# Changes to a minibinder against a DUF3783 domain-containing protein

The target is a DUF3783 domain-containing protein from an Oscillospiraceae bacterium.

Target sequence: MKSHIRTIVTPKILFYGIEPGSPKGQALAELCRAQNILWEEVPSHRLGDPLGLLAGLSGFSPSAAPWEKETPAREAMVFCGLEEKTVRQLLSKMTQQSLQVELKAVMTAHNQKWPFGALLGELEKEHLALHQK

Starting binder: QEEEEEELEKLKKEFLEVAREMVKIIEKNGEDYVYNGGGFRLIPFFEYRNDKEKKLFERYIELYEKLQQ

Folding the sequences together gives this model.
Amino acid sequence: MKSHIRTIVTPKILFYGIEPGSPKGQALAELCRAQNILWEEVPSHRLGDPLGLLAGLSGFSPSAAPWEKETPAREAMVFCGLEEKTVRQLLSKMTQQSLQVELKAVMTAHNQKWPFGALLGELEKEHLALHQK
Amino acid sequence: QEEEEEELEKLKKEFLEVAREMVKIIEKNGEDYVYNGGGFRLIPFFEYRNDKEKKLFERYIELYEKLQQ
């Protein structure tokens, strides 16, 4: 359990739709481990929780109701509290190993209050909009 | 009010067109990016290599800033 108040954001990567035991999940976990970065898969029953809660920030509460909205079928990862240079290094290493995750985002002051499922929905909209002809 | 909504839609359309072009260049160069939902911080890793790419990046930033208001 995380502390009641955080003055410093602990680096963490939240994954969605990537089986931890799969070869891909294990390769991604190894990249995180090599950089001393926390990681976890977000289970479907927590899609209603604020991104900030999942990232370990104080001041957020779990959702009282299950997430019932449509959820994208795409894999996702959300970088929480990571320095820009660390994100660049991870993305580069992922490309070198042919590990592709289509929905990638950074936690911000604005999106940390969003339910995780809502963030996934917005990333899916951006993905589709950016890859239209 | 109606005019303002029309202008916003034109800005959104242009923003998407510019963003699509940038994504094509980034992917062609074997690079990666993050979506705007998390901030396009890694699109600033887009290092333009000629005047055409420079204008594209500058326009992207301009449109991004306008749409944040």

All structures and binding outcomes here are computed predictions, not measurements.

1. E27D/F40Q changed the binder's Glu27, which hydrogen-bonded from the first helix to target His131, and its loop residue Phe40, which grazed target Leu130. The mutant ranked lower than the starting design, which remained the incumbent. Asp27 only brushed His131, and Gln40 only brushed target Glu126. Aspartate may be too short for the hydrogen bond, although losing the aromatic ring could also have mattered.

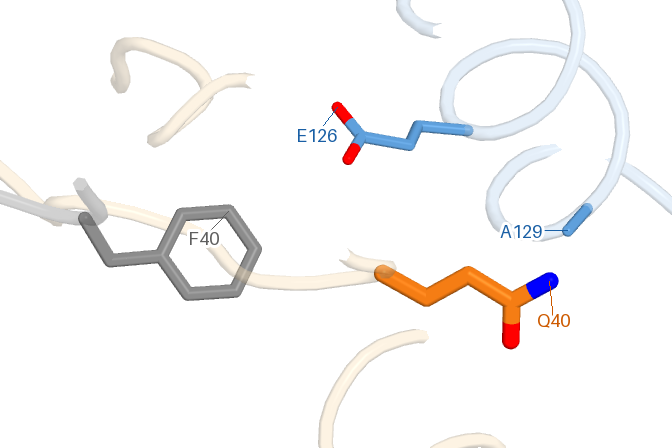
F40Q near target Glu126 and Ala129, with the old binder laid onto the new pose (old side chain gray, new one orange, target residues blue). Dashes in these pictures mark polar contacts in a single prediction; a bond that most other predictions lack is treated as absent in the text.

2. E27S altered only the binder glutamate that bonded to target His131. The modelled interface deteriorated. Ser27 made no lasting contact, suggesting that this position needs a polar group with enough reach to meet the histidine.

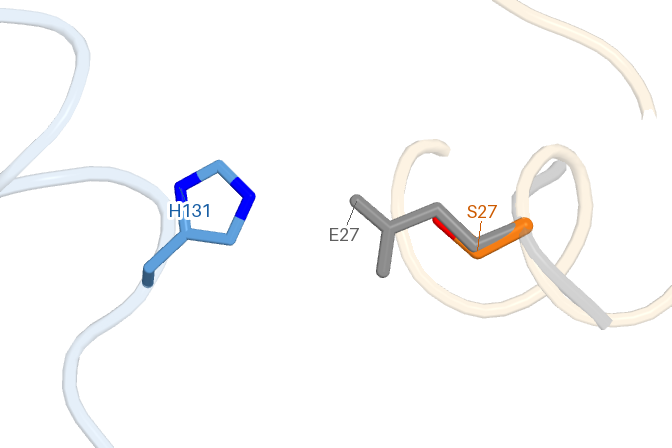
E27S beside target His131.

3. R20E/L42F replaced the binder's Arg20, which lay against target Leu130 from the first helix and hydrogen-bonded to Gln132 and the Ala129 backbone. Leu42, on the binder's second strand, had no regular partner. This mutant was a far poorer predicted binder and could not be placed reliably. Glutamate cannot donate arginine's hydrogen bonds, a plausible cause, but the bulkier Phe42 was not tested alone.

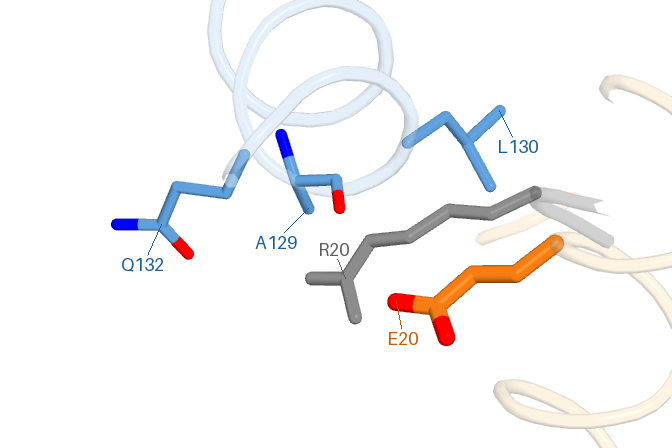
R20E with target Ala129, Leu130 and Gln132.

4. R20D/E47Q again removed the arginine's bonds to target Ala129 and Gln132, and neutralized a binder loop glutamate that skimmed target Arg88. It ranked far lower, with no trustworthy binding mode. A short acid is probably ill suited to the exposed backbone carbonyls at the end of a target helix, though Gln47 may have contributed.

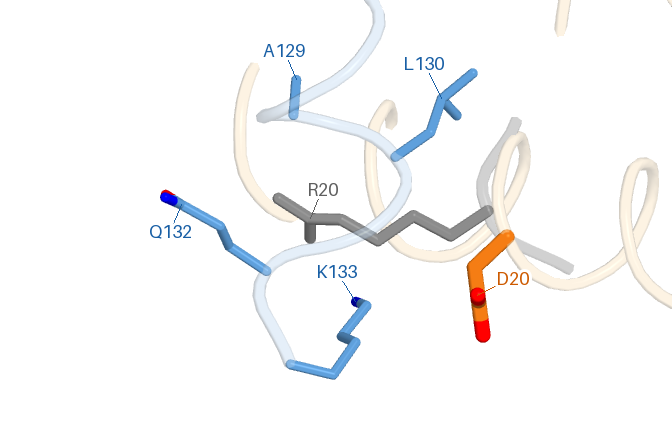
R20D with target Ala129, Leu130, Gln132 and Lys133.

5. R20M/G38I exchanged the same arginine for an uncharged chain and enlarged the binder's Gly38, a loop residue with no persistent contact. The mutant was predicted to bind more weakly, and its placement was uncertain. Methionine keeps much of the length but lacks the donors, so the missing guanidinium could explain all the Arg20 results. Isoleucine might also have strained the glycine-rich loop.

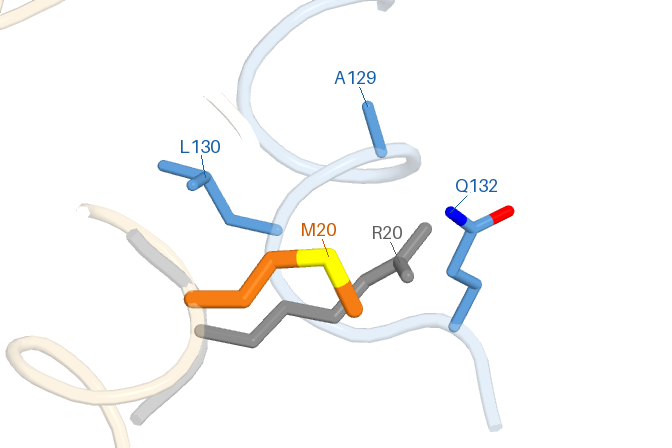
R20M with target Ala129, Leu130 and Gln132.

6. E27S/Y35K combined the earlier serine change with replacement of Tyr35 on the binder's first strand. That tyrosine paired through its backbone with target Lys104, rested against Leu123, Glu126, His127 and Leu130, and hydrogen-bonded to His127. The modelled interface deteriorated sharply, leaving no dependable pose. Since E27S alone had cost less, the further loss probably came from putting a flexible, charged chain where the ring had fitted.

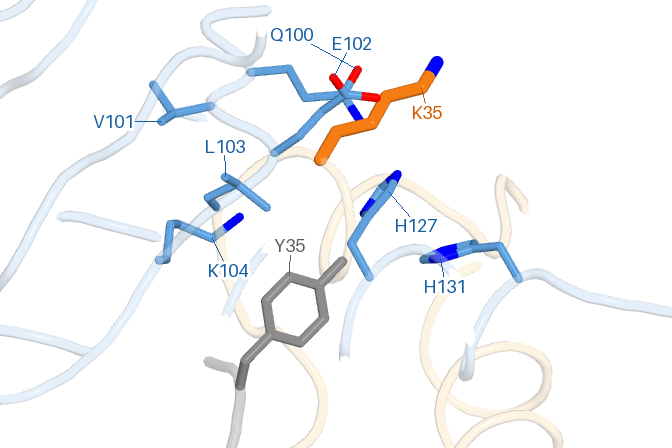
Y35K, with the mutant laid onto the earlier design's pose, near target Leu103, Lys104, His127 and His131.

7. V23E/R41Q changed the binder's helical Val23, in glancing contact with target Leu130 and His131, and its loop residue Arg41, which had no settled contact. The result was a poorer predicted binder. Glu23 leaned on Leu130, Gln41 grazed target Glu126, and binder Arg20 rearranged its hydrogen bonds. Binder Glu27 lost its bond to His131, perhaps disturbed by another acid one helical turn away.

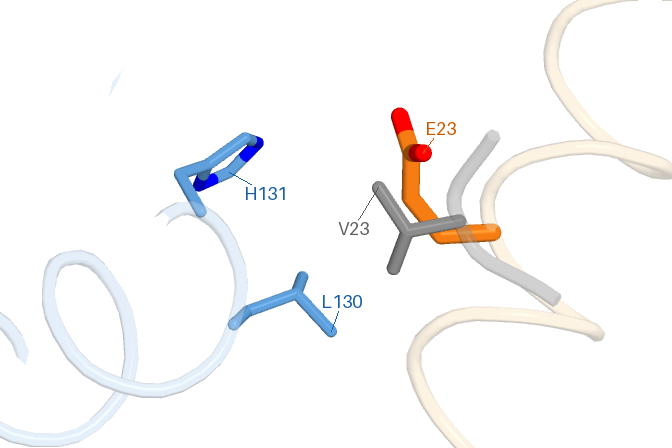
V23E beside target Leu130 and His131.

8. Y33R/L42F removed a tyrosine on the binder's first strand that hydrogen-bonded to target His131, and again enlarged the unengaged Leu42. Predicted binding was much weaker, and no convincing pose emerged. Either the lost ring or crowding by Phe42, which this mutant shared with the third, could have been responsible.

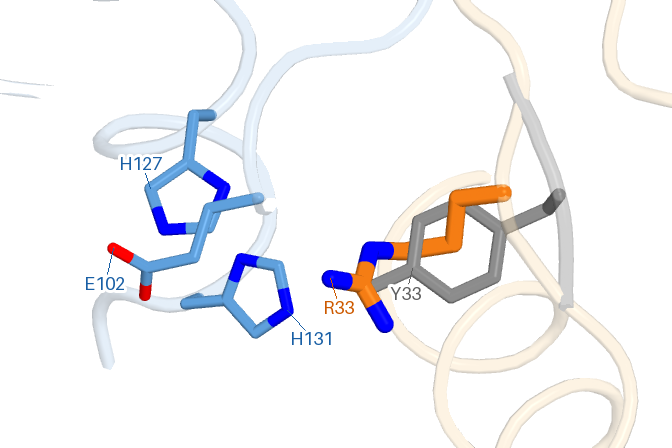
Y33R with target Glu102, His127 and His131.

9. V34L/R41N lengthened Val34, which sat on the binder's first strand against target Phe79, Lys104 and Ala105, and shortened the unpartnered Arg41. The modelled interface improved, and this mutant became the incumbent. Leu34 met Phe79 and Lys104, while Asn41 stayed clear of the target. Binder Asp32 also settled against Lys104, although Tyr35 lost touch with target Leu123. Leucine may have fitted this largely hydrophobic site better, but neither change was isolated.

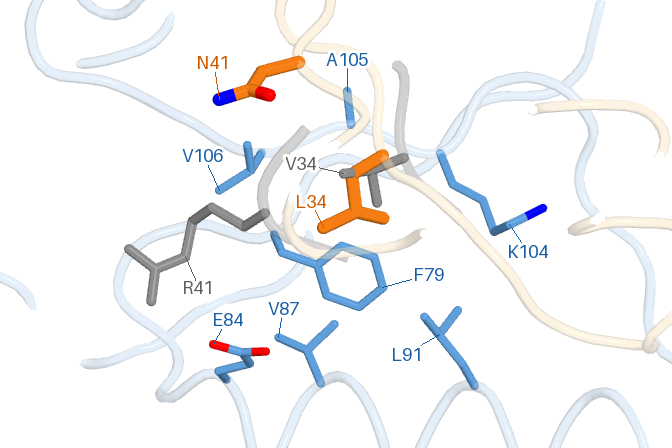
V34L/R41N with target residues including Phe79, Val87, Lys104 and Ala105.

10. L34K/Y35F altered neighbouring binder strand residues. Leu34 had contacted target Phe79 and Lys104, while Tyr35 had paired with the Lys104 and Val106 backbones and hydrogen-bonded to His127. The mutant ranked far below the incumbent, with no reliable placement. A positive charge beside Phe79 and Lys104 was probably unfavorable, and phenylalanine lacks tyrosine's hydroxyl. The two costs could not be separated.

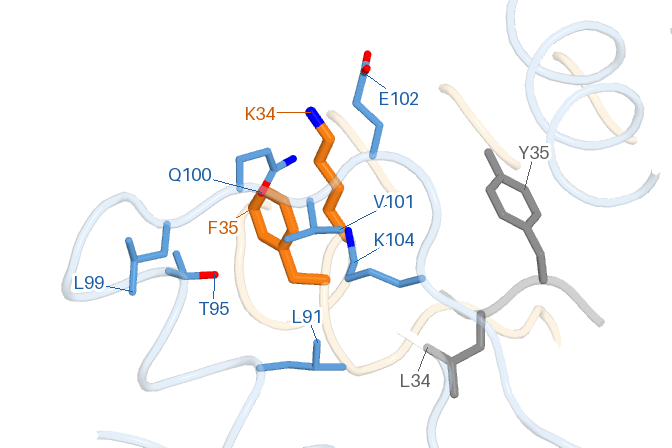
L34K/Y35F, with the mutant laid onto the earlier design's pose, near target Leu91, Val101, Glu102 and Lys104.

11. D32E added a methylene to the binder's loop aspartate, which touched target Leu91 and Lys104 and formed a salt bridge with the lysine. It was predicted to bind more weakly. Glu32 kept the salt bridge and the Leu91 contact but no longer nestled against Lys104. Charge alone was apparently insufficient, and the shorter acid seemed the closer fit.

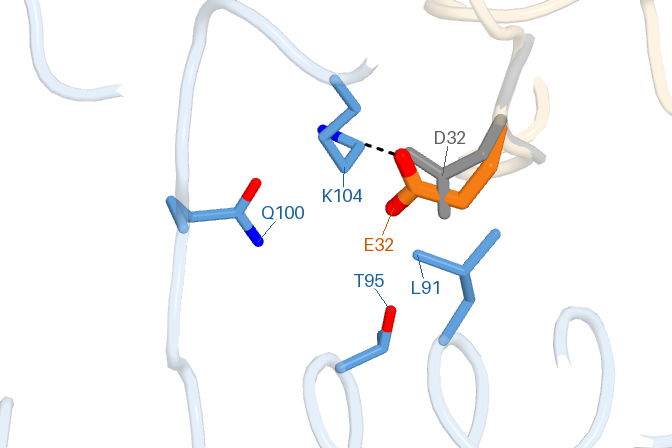
D32E with target Leu91, Thr95, Gln100 and Lys104.

12. L34M put an unbranched side chain in place of the binder leucine facing target Phe79 and Lys104. The modelled interface deteriorated markedly. Met34 actually reached further, adding target Val87, Ala105 and Val106, but binder Tyr35 lost its backbone bond to Val106. The longer side chain may have filled the site at the expense of strand pairing.

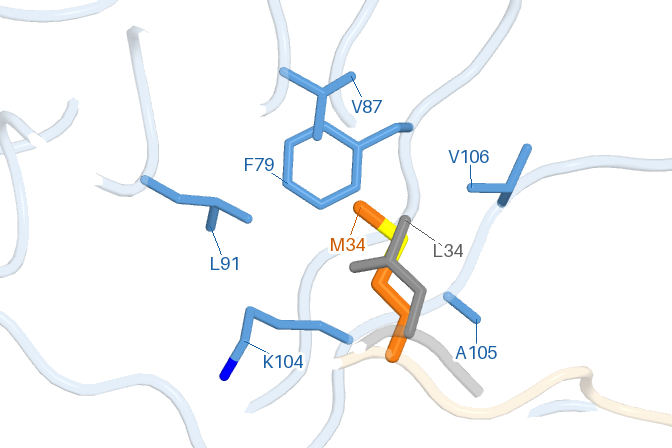
L34M with target Phe79, Val87, Lys104, Ala105 and Val106.

13. F40Y/Y48P changed two binder loop residues. In the incumbent, Phe40 lay against target Glu126 and Leu130 and made a backbone hydrogen bond to Glu126, whereas Tyr48 had no consistent contact. The mutant ranked higher and took over as incumbent. Tyr40 rested on target Ala129 and Leu130, and Pro48 remained off the interface. Binder Gly38 gained a backbone bond to Glu126 and Tyr35 regained Leu123, although Tyr33 lost its bond to His131. Tyrosine may have reseated its loop, or proline stiffened the binder.

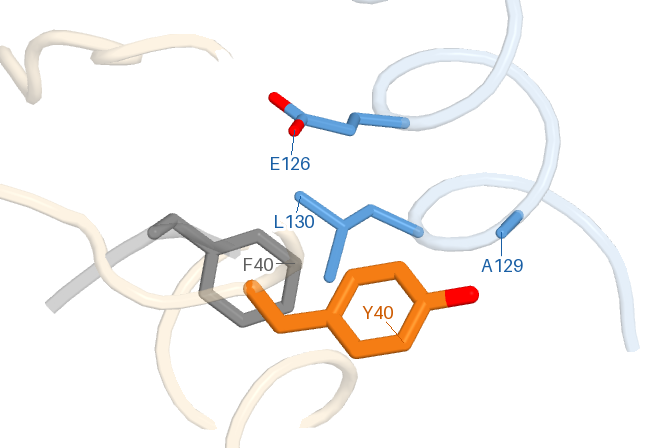
F40Y with target Glu126, Ala129 and Leu130.

14. L34F/F45I enlarged the binder leucine beside target Phe79 and Lys104 and trimmed its loop residue Phe45, which covered target Glu84, Val87, Arg88 and Leu91. This was a much poorer predicted binder. Ile45 retained only Arg88. Phe34 spread across more of the target, but, as with methionine, binder Tyr35 lost its backbone bond to Val106. Overfilling one site and underfilling the other probably both mattered.

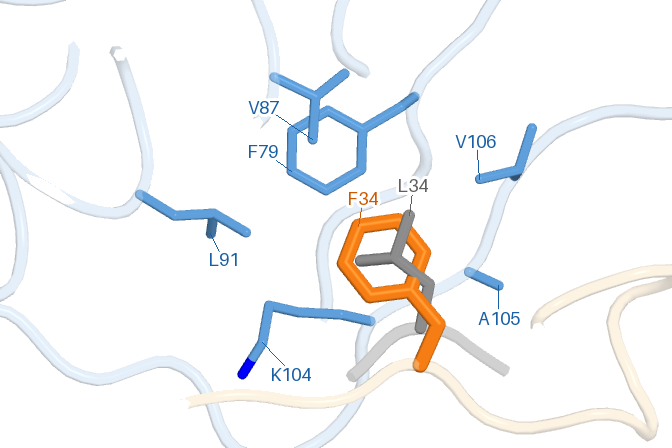
L34F with target Phe79, Val87, Leu91, Lys104 and Val106.

15. Y35A/G37I removed the binder ring that lay among target Leu103, Leu123, His127 and Leu130, and enlarged Gly37, a loop residue skimming target Trp114 and Leu119. The mutant ranked far lower. Ala35 kept only its backbone bond to target Lys104. Ile37 pressed against Trp114 and Leu119, but binder Asn36 and Gly39 lost backbone bonds to target Asn111 and Glu126, respectively. The new hydrophobic contact apparently could not offset an emptied tyrosine site and a disturbed loop.

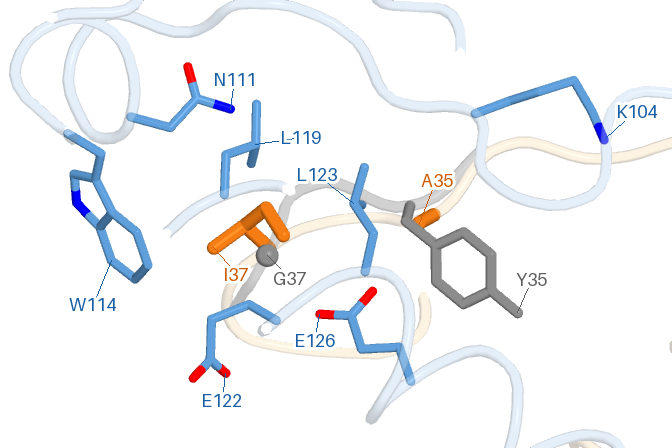
Y35A/G37I with target residues including Lys104, Trp114, Leu119, Leu123 and Glu126.

16. E27L made the binder's hydrogen-bond partner for target His131 hydrophobic. Predicted binding weakened greatly. Leu27 found no stable contact, and farther away binder Asp32 loosened from target Leu91 and Lys104. Despite new backbone bonds elsewhere, the result agreed with the aspartate and serine mutants in suggesting a need for both length and polarity.

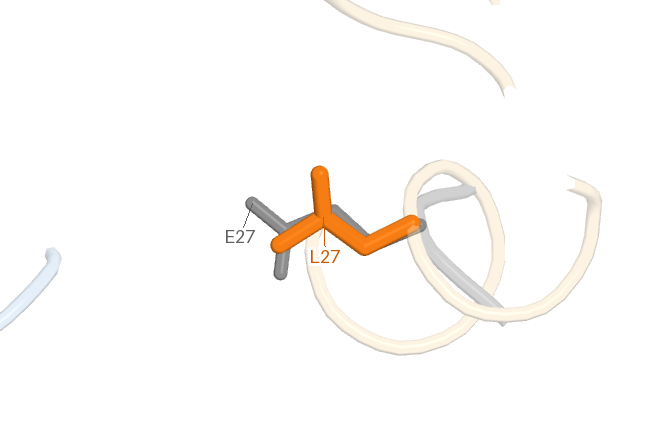
E27L, with the old binder laid onto the new pose and no target residue close enough to draw.

17. N36L replaced a binder loop asparagine whose backbone hydrogen-bonded to target Asn111. The mutant was predicted to bind more tightly and became the incumbent. Leu36 kept that bond, binder Leu34 took up a contact with target Val106 as Ile43 lost one, and Tyr40 gained a backbone bond to target Glu126. The leucine side chain made no clear new contact, so the benefit may have been indirect.

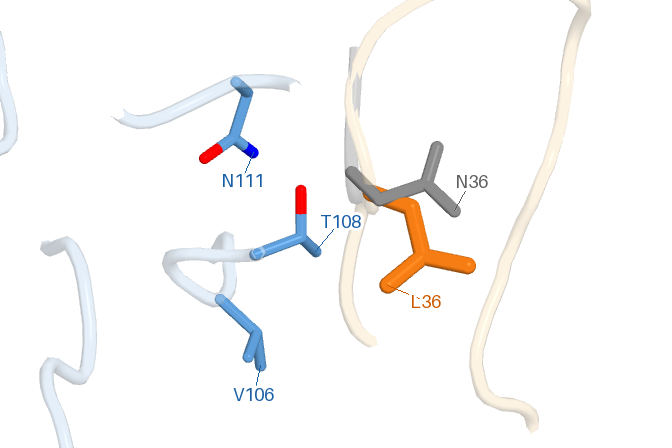
N36L with target Val106, Thr108 and Asn111.

The best design carried V34L/N36L/F40Y/R41N/Y48P. It ranked far above the start, with a confidently predicted interface.

Final binder: QEEEEEELEKLKKEFLEVAREMVKIIEKNGEDYLYLGGGYNLIPFFEPRNDKEKKLFERYIELYEKLQQ

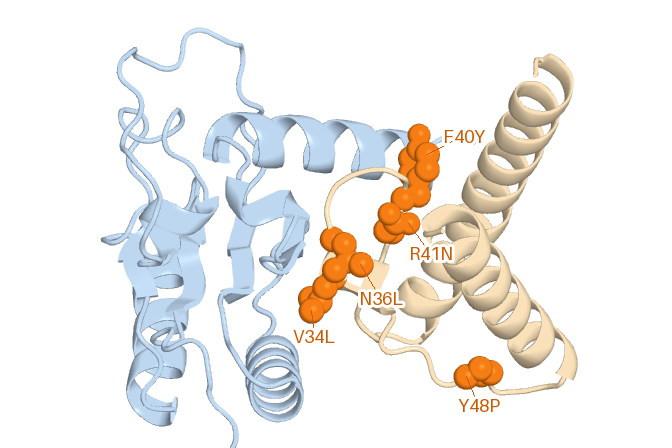
The whole final complex, with the target pale blue, the binder pale orange and side chains that differ from the start as orange spheres.

The predictions favor a binder strand that pairs with the backbone of target Lys104 and Val106. On that strand, Tyr35 supplies a ring against target Leu123 and Leu130 and a hydrogen bond to His127, while position 34 suits a moderate, branched hydrophobe such as leucine against target Phe79. Methionine and phenylalanine there touched more of the target but came with poorer strand pairing.

In the following binder loop, the predictions favor leucine at 36, glycines at 38 and 39 offering backbone bonds to target Glu126, and tyrosine at 40 over target Ala129 and Leu130. On one flank, they favor the short acid Asp32 at target Lys104 and the broad ring of Phe45 across target Val87, Arg88 and Leu91. On the other, they favor a long donor, Arg20, at the target Ala129 backbone and a long acid, Glu27, at target His131.

The clearest changes to avoid are methionine at binder position 34, a longer acid at 32, and serine or leucine at 27. Replacing Arg20, Tyr33, Tyr35 or Phe45, making position 23 acidic, or adding bulk at 37, 38 or 42 also accompanied weaker predicted binding, though only in combined changes.